Interviewer: The target is a peptidyl-prolyl cis-trans isomerase from Thermodesulfobacteriota: MKQVQKNDSVTVTLVGTLDNGTVFESVEKSAPLVLTLGVEGVPKPIQRTLVGMQVGEMRRVRLDAEEGEFGIRRSDLLQEIPKNQFSKTIEPKVGLVLSMNVDSGGVTHQVPATIVELKENSIMIDYNHPLAGHPLNYEITVIEINGES

The starting minibinder is: SLLPRTVEVTVTVDLGGEKITMSMRIPEQPPEDRAFVRRAMRDLRRTLRDIERRFARGEISRRDALELIQLALYKFVMRIGKAGYLPPDIRVN

In silico complex, binder last:
């Protein structure tokens, strides 16, 4: 009986829900997801859950916020910008998602951010992932064990 | 240099007869990426239609629907910008 091993490539379907039951992600058989175990990018609780699974088996796994790929909410990712330093051509609105330049290690990154508050003379911009701080609940089904990549 | 060169993209979502128009600013894309942008837009519209249906069925509240819409917009902007994650050592304040 073939079982998922450490370092396997595995084809899965999954449903991700928040604690209030809201489905934030759904991967169906028509467009399944290939996960490569043993590399960065797959949360460790998911990798541990997948090891030992057989094709057709479903398991549930819960990730606390710090275990998930979105992390906890960080207050140091909130940036207040004076309105006169934002833009002359873009009208700021609460809920606007926009690309921002962020410098790190001498490299400029283009990252999404959201305007979360308009103050009298400033704008509050949030760089946190919208799901940061949420525990994540997954139901994962193995469709195919592709072997070690 | 706080903002890259961006273009506006708008989407309209229908929540039980209430039409909500949302705006995004994505980085300007070269013409060779046009097929990629079309695919990303198609995927976004599919996600938004799913949210509309779930709200119409009473499966999610209006507040939850708005949160899922914001997540969809965020994912779209991230995908177009080809960003991964913020480096964990970045500070923006």
């Amino acid at each position: 009986m073939k079982q998922v091993q450490k370092n396997d490539s595995v084809t899965v379907t999954l449903v991700g829900t928040l604690d209030n039951g809201t489905v934030f992600e759904s991967v169906e058989k028509s467009a399944p997801l290939v996960l490569t175990l043993g590399v960065e990018g797959v949360p460790k609780p998911i990798q541990r859950t997948l090891v030992g699974m057989q094709v057709g088996e479903m398991r549930r796994v819960r990730l606390d916020a710090e275990e998930g790929e979105f992390g906890i909410r960080r207050s140091d990712l909130l940036q207040e910008i004076p309105k006169n330093q934002f833009s002359k051509t873009i009208e700021p609105k609460v809920g606007l998602v926009l690309s921002m330049n962020v410098d790190s290690g001498g490299v400029t990154h283009q990252v999404p951010a959201t305007i979360v508050e308009l103050k009298e003379n400033s704008i509050m911009i949030d760089y946190n992932h919208p799901l940061a701080g949420h525990p994540l609940n997954y139901e994962i089904t193995v469709i195919e064990i592709n072997g070690e990549s | 240099s706080l903002l890259p060169r961006t273009v506006e993209v708008t989407v309209t979502v229908d929540l039980g007869g209430e039409k909500i128009t949302m705006s995004m600013r994505i980085p300007e894309q070269p013409p060779e990426d046009r097929a990629f942008v079309r695919r990303a837009m198609r995927d976004l519209r599919r996600t938004l239609r799913d949210i509309e249906r779930r709200f119409a069925r009473g499966e999610i509240s209006r507040r939850d629907a708005l949160e899922l819409i914001q997540l969809a917009l965020y994912k779209f902007v991230m995908r177009i910008g080809k960003a991964g994650y913020l480096p964990p050592d970045i500070r923006v304040n």

Where do they meet?

Designer: The binder's second strand pairs with the target's backbone at Val97 and Ser99. Its second helix lies across target Val97, Pro112 and Pro130, and its terminal loops reach Met100 and Tyr127. All structures and binding effects here are computed predictions and may be mistaken.

Interviewer: The first step mutates valine 77 to phenylalanine, in that helix. What happens?

Designer: Predicted affinity falls sharply. The valine nestles against target Val97, Ser99 and Pro112, whereas the mutant has no reliable docked structure. The ring is probably too bulky.

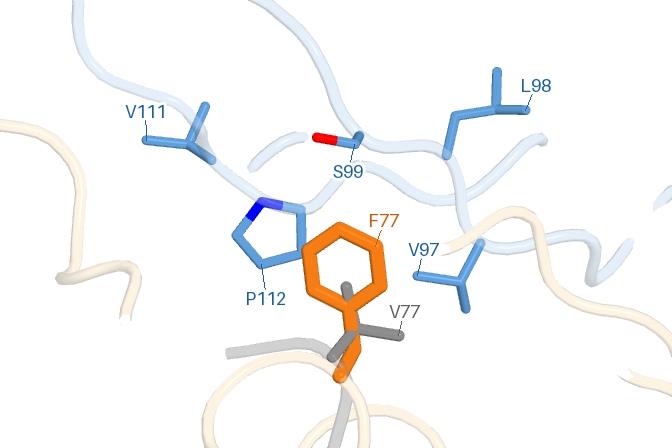
Valine 77 (gray) to phenylalanine (orange), with target Val97, Ser99 and Pro112 in blue. The close-ups each come from a single predicted structure, whose polar contacts are dashed; the discussion ignores those that don't recur across predictions.

Interviewer: And proline 88 to glutamate, in the C-terminal loop?

Designer: That is predicted to be damaging. The backbone hydrogen bond to target Arg74 survives, but binder Leu86 leaves target Leu77, and binder Asp64 loses its bond to Asn20. Proline's rigidity may help position the loop.

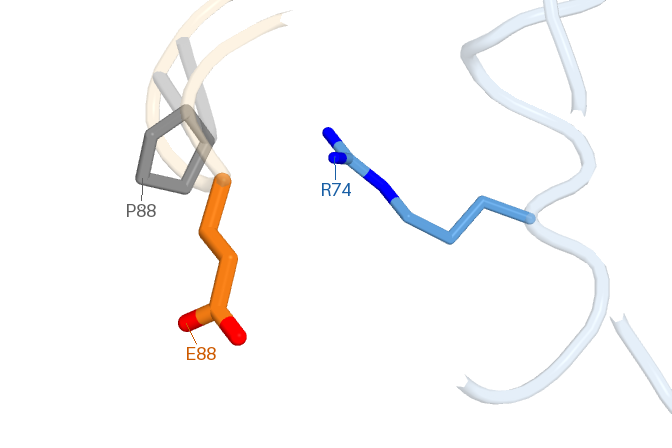
Proline 88 to glutamate, beside target Arg74.

Interviewer: What about leucine 3 to glutamate, near the N-terminus?

Designer: The modelled interface deteriorates. Leucine rests against target Phe86 and Met100, while glutamate finds no lasting partner, and the first two binder residues lose contacts too. A charge seems ill suited to this greasy patch.

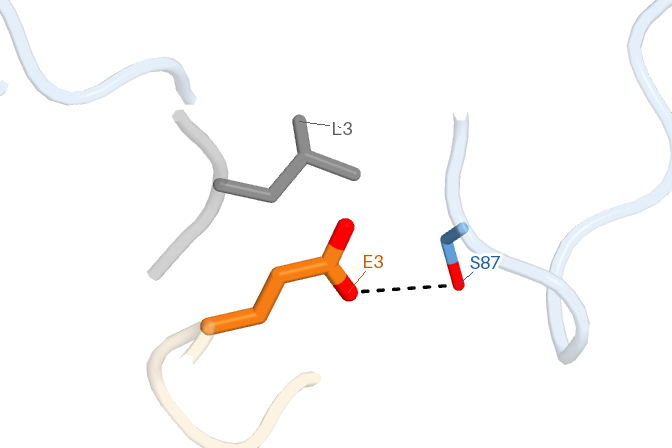
Leucine 3 to glutamate near target Ser87, with the old binder overlaid on the new pose.

Interviewer: Leucine 86 to aspartate, with isoleucine 90 to methionine?

Designer: This is expected to be a weaker binder. Aspartate gives up leucine's packing against target Leu77, Val111 and Tyr127. Methionine reaches Val111 but loses Arg74, Val102 and Ser104. Removing a hydrophobic anchor is a plausible cause, though either mutation could contribute.

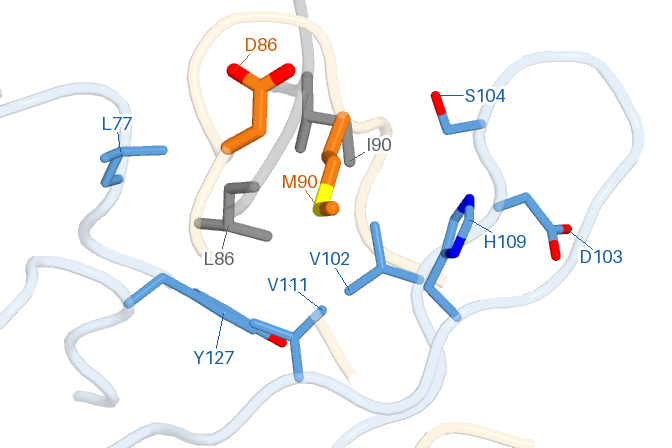
Leucine 86 to aspartate and isoleucine 90 to methionine, among target Leu77, Val102, Val111 and Tyr127.

Interviewer: Serine 1 to leucine, plus leucine 3 to tryptophan?

Designer: By the model, it is less likely to bind. Binder residues 1 and 2 lose their backbone bonds to target Asn101, and tryptophan settles on Ser99, Asn101 and Gln110 instead of Phe86 and Met100. The pair appears to displace the N-terminus.

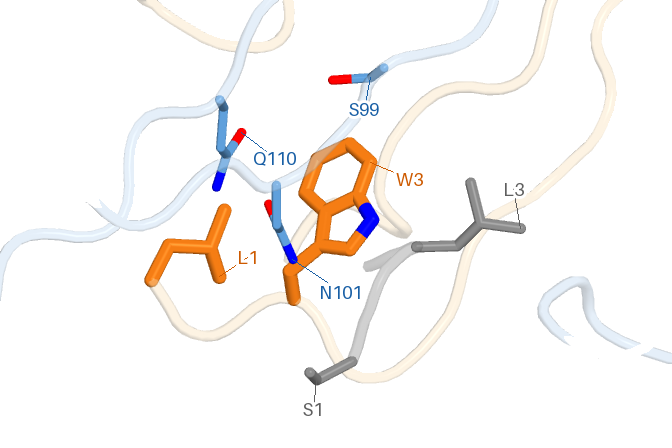
Serine 1 to leucine and leucine 3 to tryptophan near target Ser99, Asn101 and Gln110, with the old binder overlaid on the new pose.

Interviewer: Asparagine 93 to leucine, at the C-terminus?

Designer: It is predicted to be tolerated, without benefit. Asparagine only grazes the target. Leucine leans on target Asp76, but neighbouring binder Val92 slips off Val102.

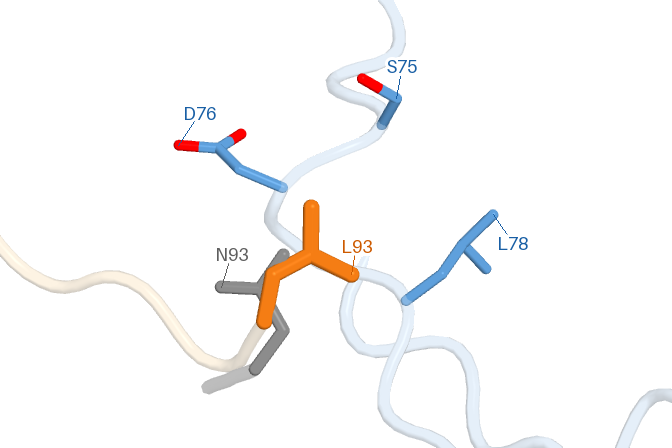
Asparagine 93 to leucine, by target Ser75, Asp76 and Leu78.

Interviewer: Leucine 86 to methionine, with isoleucine 90 to valine?

Designer: Predicted affinity holds level. Methionine keeps target Leu77 and Tyr127, trading Val111 for Val102. Valine retains the backbone bond to Arg74 but loses isoleucine's packing. Unlike aspartate, methionine preserves position 86's hydrophobic character, which may explain the tolerance.

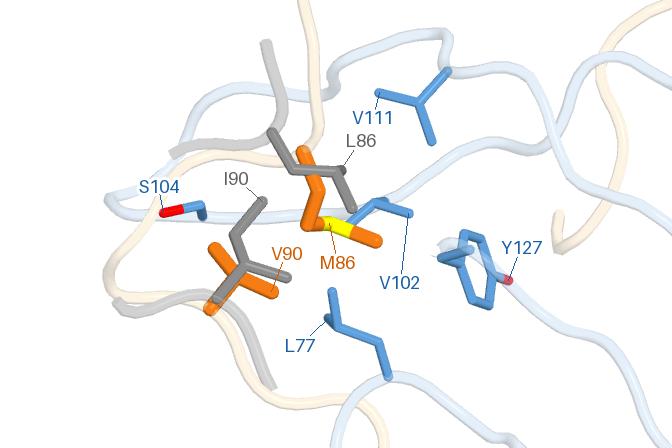
Leucine 86 to methionine and isoleucine 90 to valine, near target Leu77, Val102 and Tyr127.

Interviewer: Serine 1 to aspartate, and aspartate 64 to glutamate in the second helix?

Designer: The modelled interface is about as good as before. Residue 1 still bonds to target Asn101 through its backbone, which needs no particular side chain. The longer Glu64 keeps a hydrogen bond to target Thr22 but drops Asn20. The starting design remains the baseline.

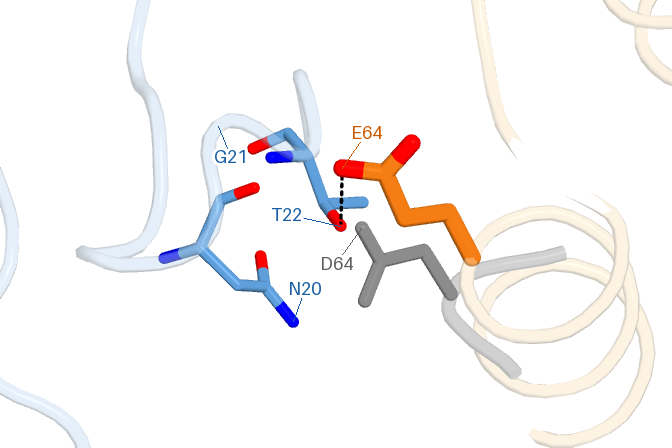
Aspartate 64 to glutamate, facing target Asn20, Gly21 and Thr22.

Interviewer: Arginine 25 to leucine in the second strand, with glycine 81 to leucine in the second helix?

Designer: Predicted affinity rises, and this becomes the baseline. Leu25 keeps the strand pairing and arginine's packing on target Ile90, Leu96 and Leu98, adding Phe86 and another backbone bond to Ser99. Where glycine merely brushes target Gln110, Leu81 covers Ser99, Gln110, Val111 and Pro112. Both plausibly bury more nonpolar surface, so neither gets sole credit. The N-terminal bonds to target Asn101 are lost.

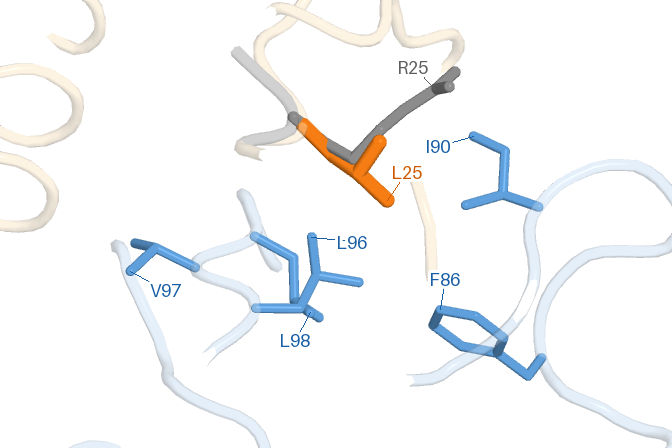
Arginine 25 to leucine, against target Phe86, Ile90, Leu96 and Leu98.

Interviewer: From there, leucine 68 to alanine in that helix, and valine 92 to isoleucine near the C-terminus?

Designer: The pair is predicted to be neutral. Alanine largely withdraws from target Thr22, while isoleucine keeps valine's partners, Leu77, Gln79, Val102 and Tyr127. Binder Asp64 loses its bond to Thr22 as Glu67 gains one to Asn20, suggesting an adaptable edge.

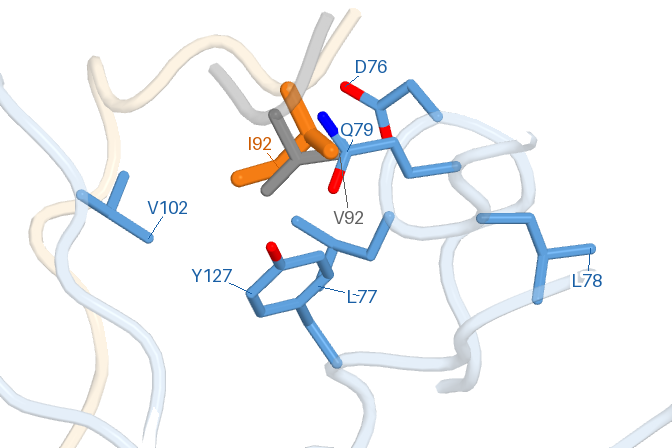
Valine 92 to isoleucine, among target Leu77, Gln79, Val102 and Tyr127.

Interviewer: Leucine 73 to valine, with valine 77 to tyrosine, a helical turn apart?

Designer: Expect a much weaker binder, according to the model. Val73 packs more closely on target Val97, and tyrosine keeps Val97 and Pro112 while bonding to Val97's backbone. Yet binder Leu25 loses its strand pairing with Val97 and Ser99. The ring may wedge the strands apart, although this step doesn't isolate it.

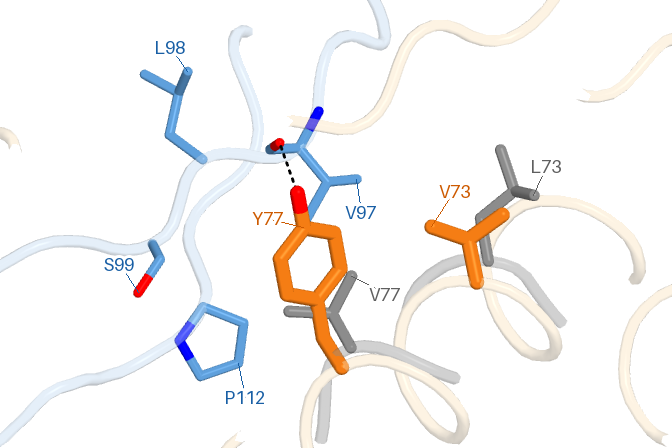
Leucine 73 to valine and valine 77 to tyrosine, over target Val97, Ser99 and Pro112.

Interviewer: Tyrosine 74 to arginine in the same helix, and alanine 83 to leucine just beyond it?

Designer: Predicted affinity hardly moves. Arginine's long chain preserves tyrosine's packing on target Pro112, His129 and Pro130, and adds bonds to the Tyr127 and Asn128 backbones. Leu83 reaches target Val111. Losses may offset these gains: binder Leu71 leaves Pro130, and Leu81 leaves Pro112.

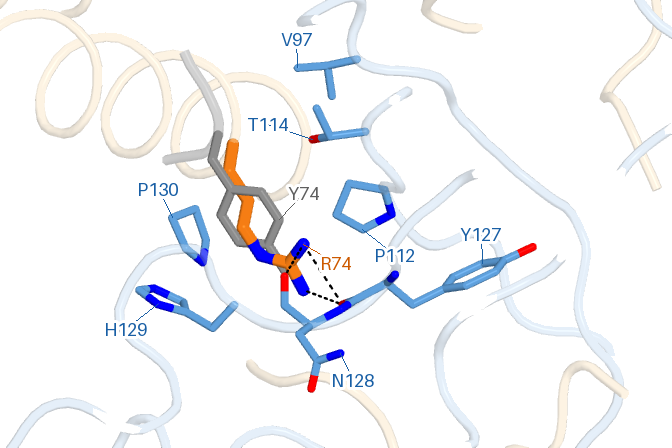
Tyrosine 74 to arginine, near target Pro112, Tyr127, Asn128, His129 and Pro130.

Interviewer: Valine 77 to phenylalanine on this baseline, with tyrosine 85 to lysine in the C-terminal loop?

Designer: The modelled interface deteriorates. Lysine gives up tyrosine's hydrogen bond to target Glu69. Phenylalanine docks this time, adding target Leu98 and Ser99 to valine's contacts, but binder Leu25 loses its pairing with Ser99. That again suggests crowding at 77, though lysine may share the blame.

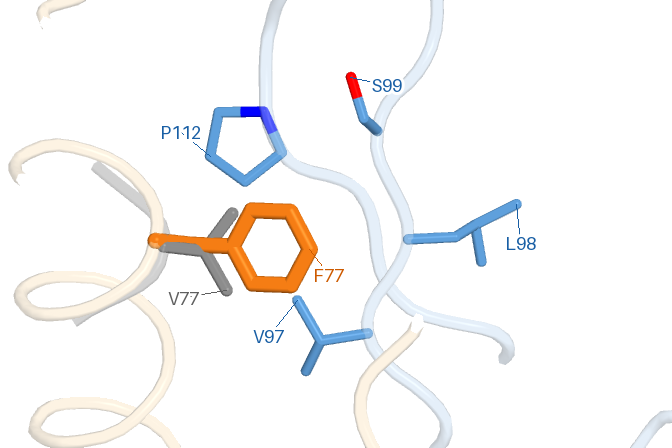
Valine 77 to phenylalanine, against target Val97, Leu98, Ser99 and Pro112.

Interviewer: Leucine 3 to tryptophan, now with isoleucine 90 to glutamine?

Designer: By the model, it is about equally likely to bind. Tryptophan keeps target Phe86 this time, adding Leu98, Met100 and a bond to Gln85's backbone. Glutamine loses isoleucine's hold on target Val102 and Ser104. The effects may cancel, so the baseline stands.

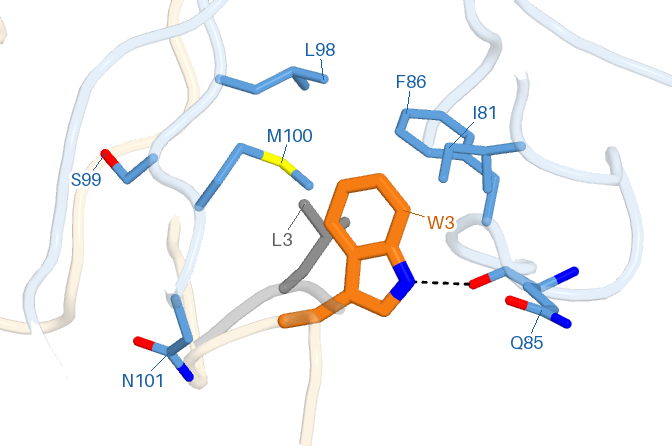
Leucine 3 to tryptophan, near target Gln85, Phe86, Leu98 and Met100.

Interviewer: Methionine 22 to arginine, in the second strand?

Designer: That is predicted to be advantageous, and it is kept. Methionine has no persistent target contact, whereas arginine lies against target Gly95. Binder Ser1 and Leu3 also pair with the target backbone at Asn101 and Ser99, though a few contacts elsewhere lapse. The small local contact doesn't clearly explain the gain.

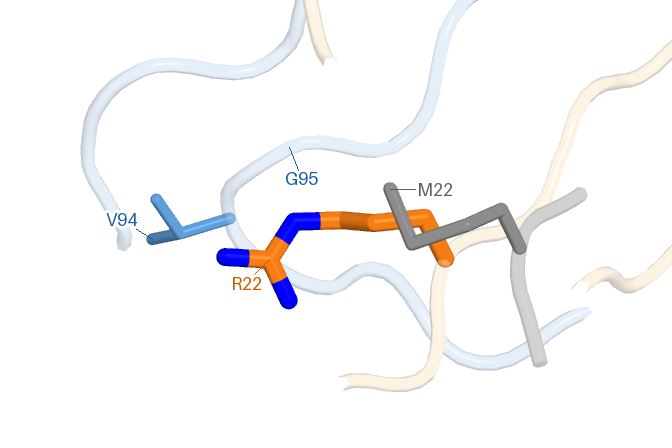
Methionine 22 to arginine, beside target Val94 and Gly95.

Interviewer: Which design comes out best overall?

Designer: This one, with Arg22, Leu25 and Leu81. It has a confidently modelled interface and is expected to bind more strongly than the start: SLLPRTVEVTVTVDLGGEKITRSMLIPEQPPEDRAFVRRAMRDLRRTLRDIERRFARGEISRRDALELIQLALYKFVMRILKAGYLPPDIRVN

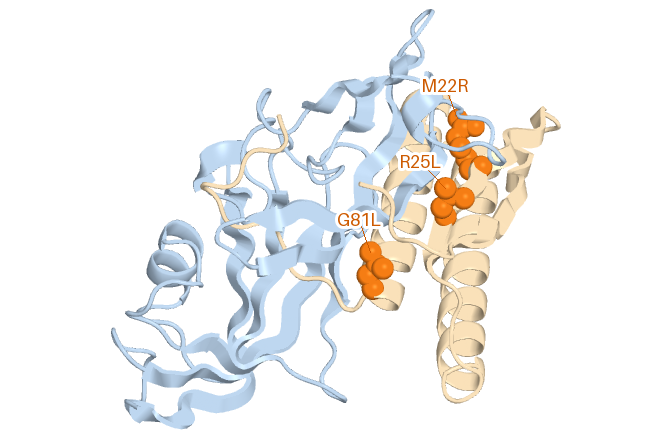
The final complex, with the target pale blue, the binder pale orange and the changed side chains as orange spheres.

Interviewer: So what does this target want from a binder?

Designer: The predictions favor intact backbone pairing along target Val97 and Ser99, flanked by nonpolar packing. On the binder, that means leucines at 25 and 81, supported as a pair, with arginine at 22 and a compact valine at 77. Position 74 accepts tyrosine or arginine across the target's prolines. The C-terminal loop suits proline at 88 and hydrophobic side chains at 86 and 92. The predictions argue against aromatic rings at 77, glutamate at 3 or 88, and probably aspartate at 86. Extra contacts seem to be poor compensation for disturbing the paired strands.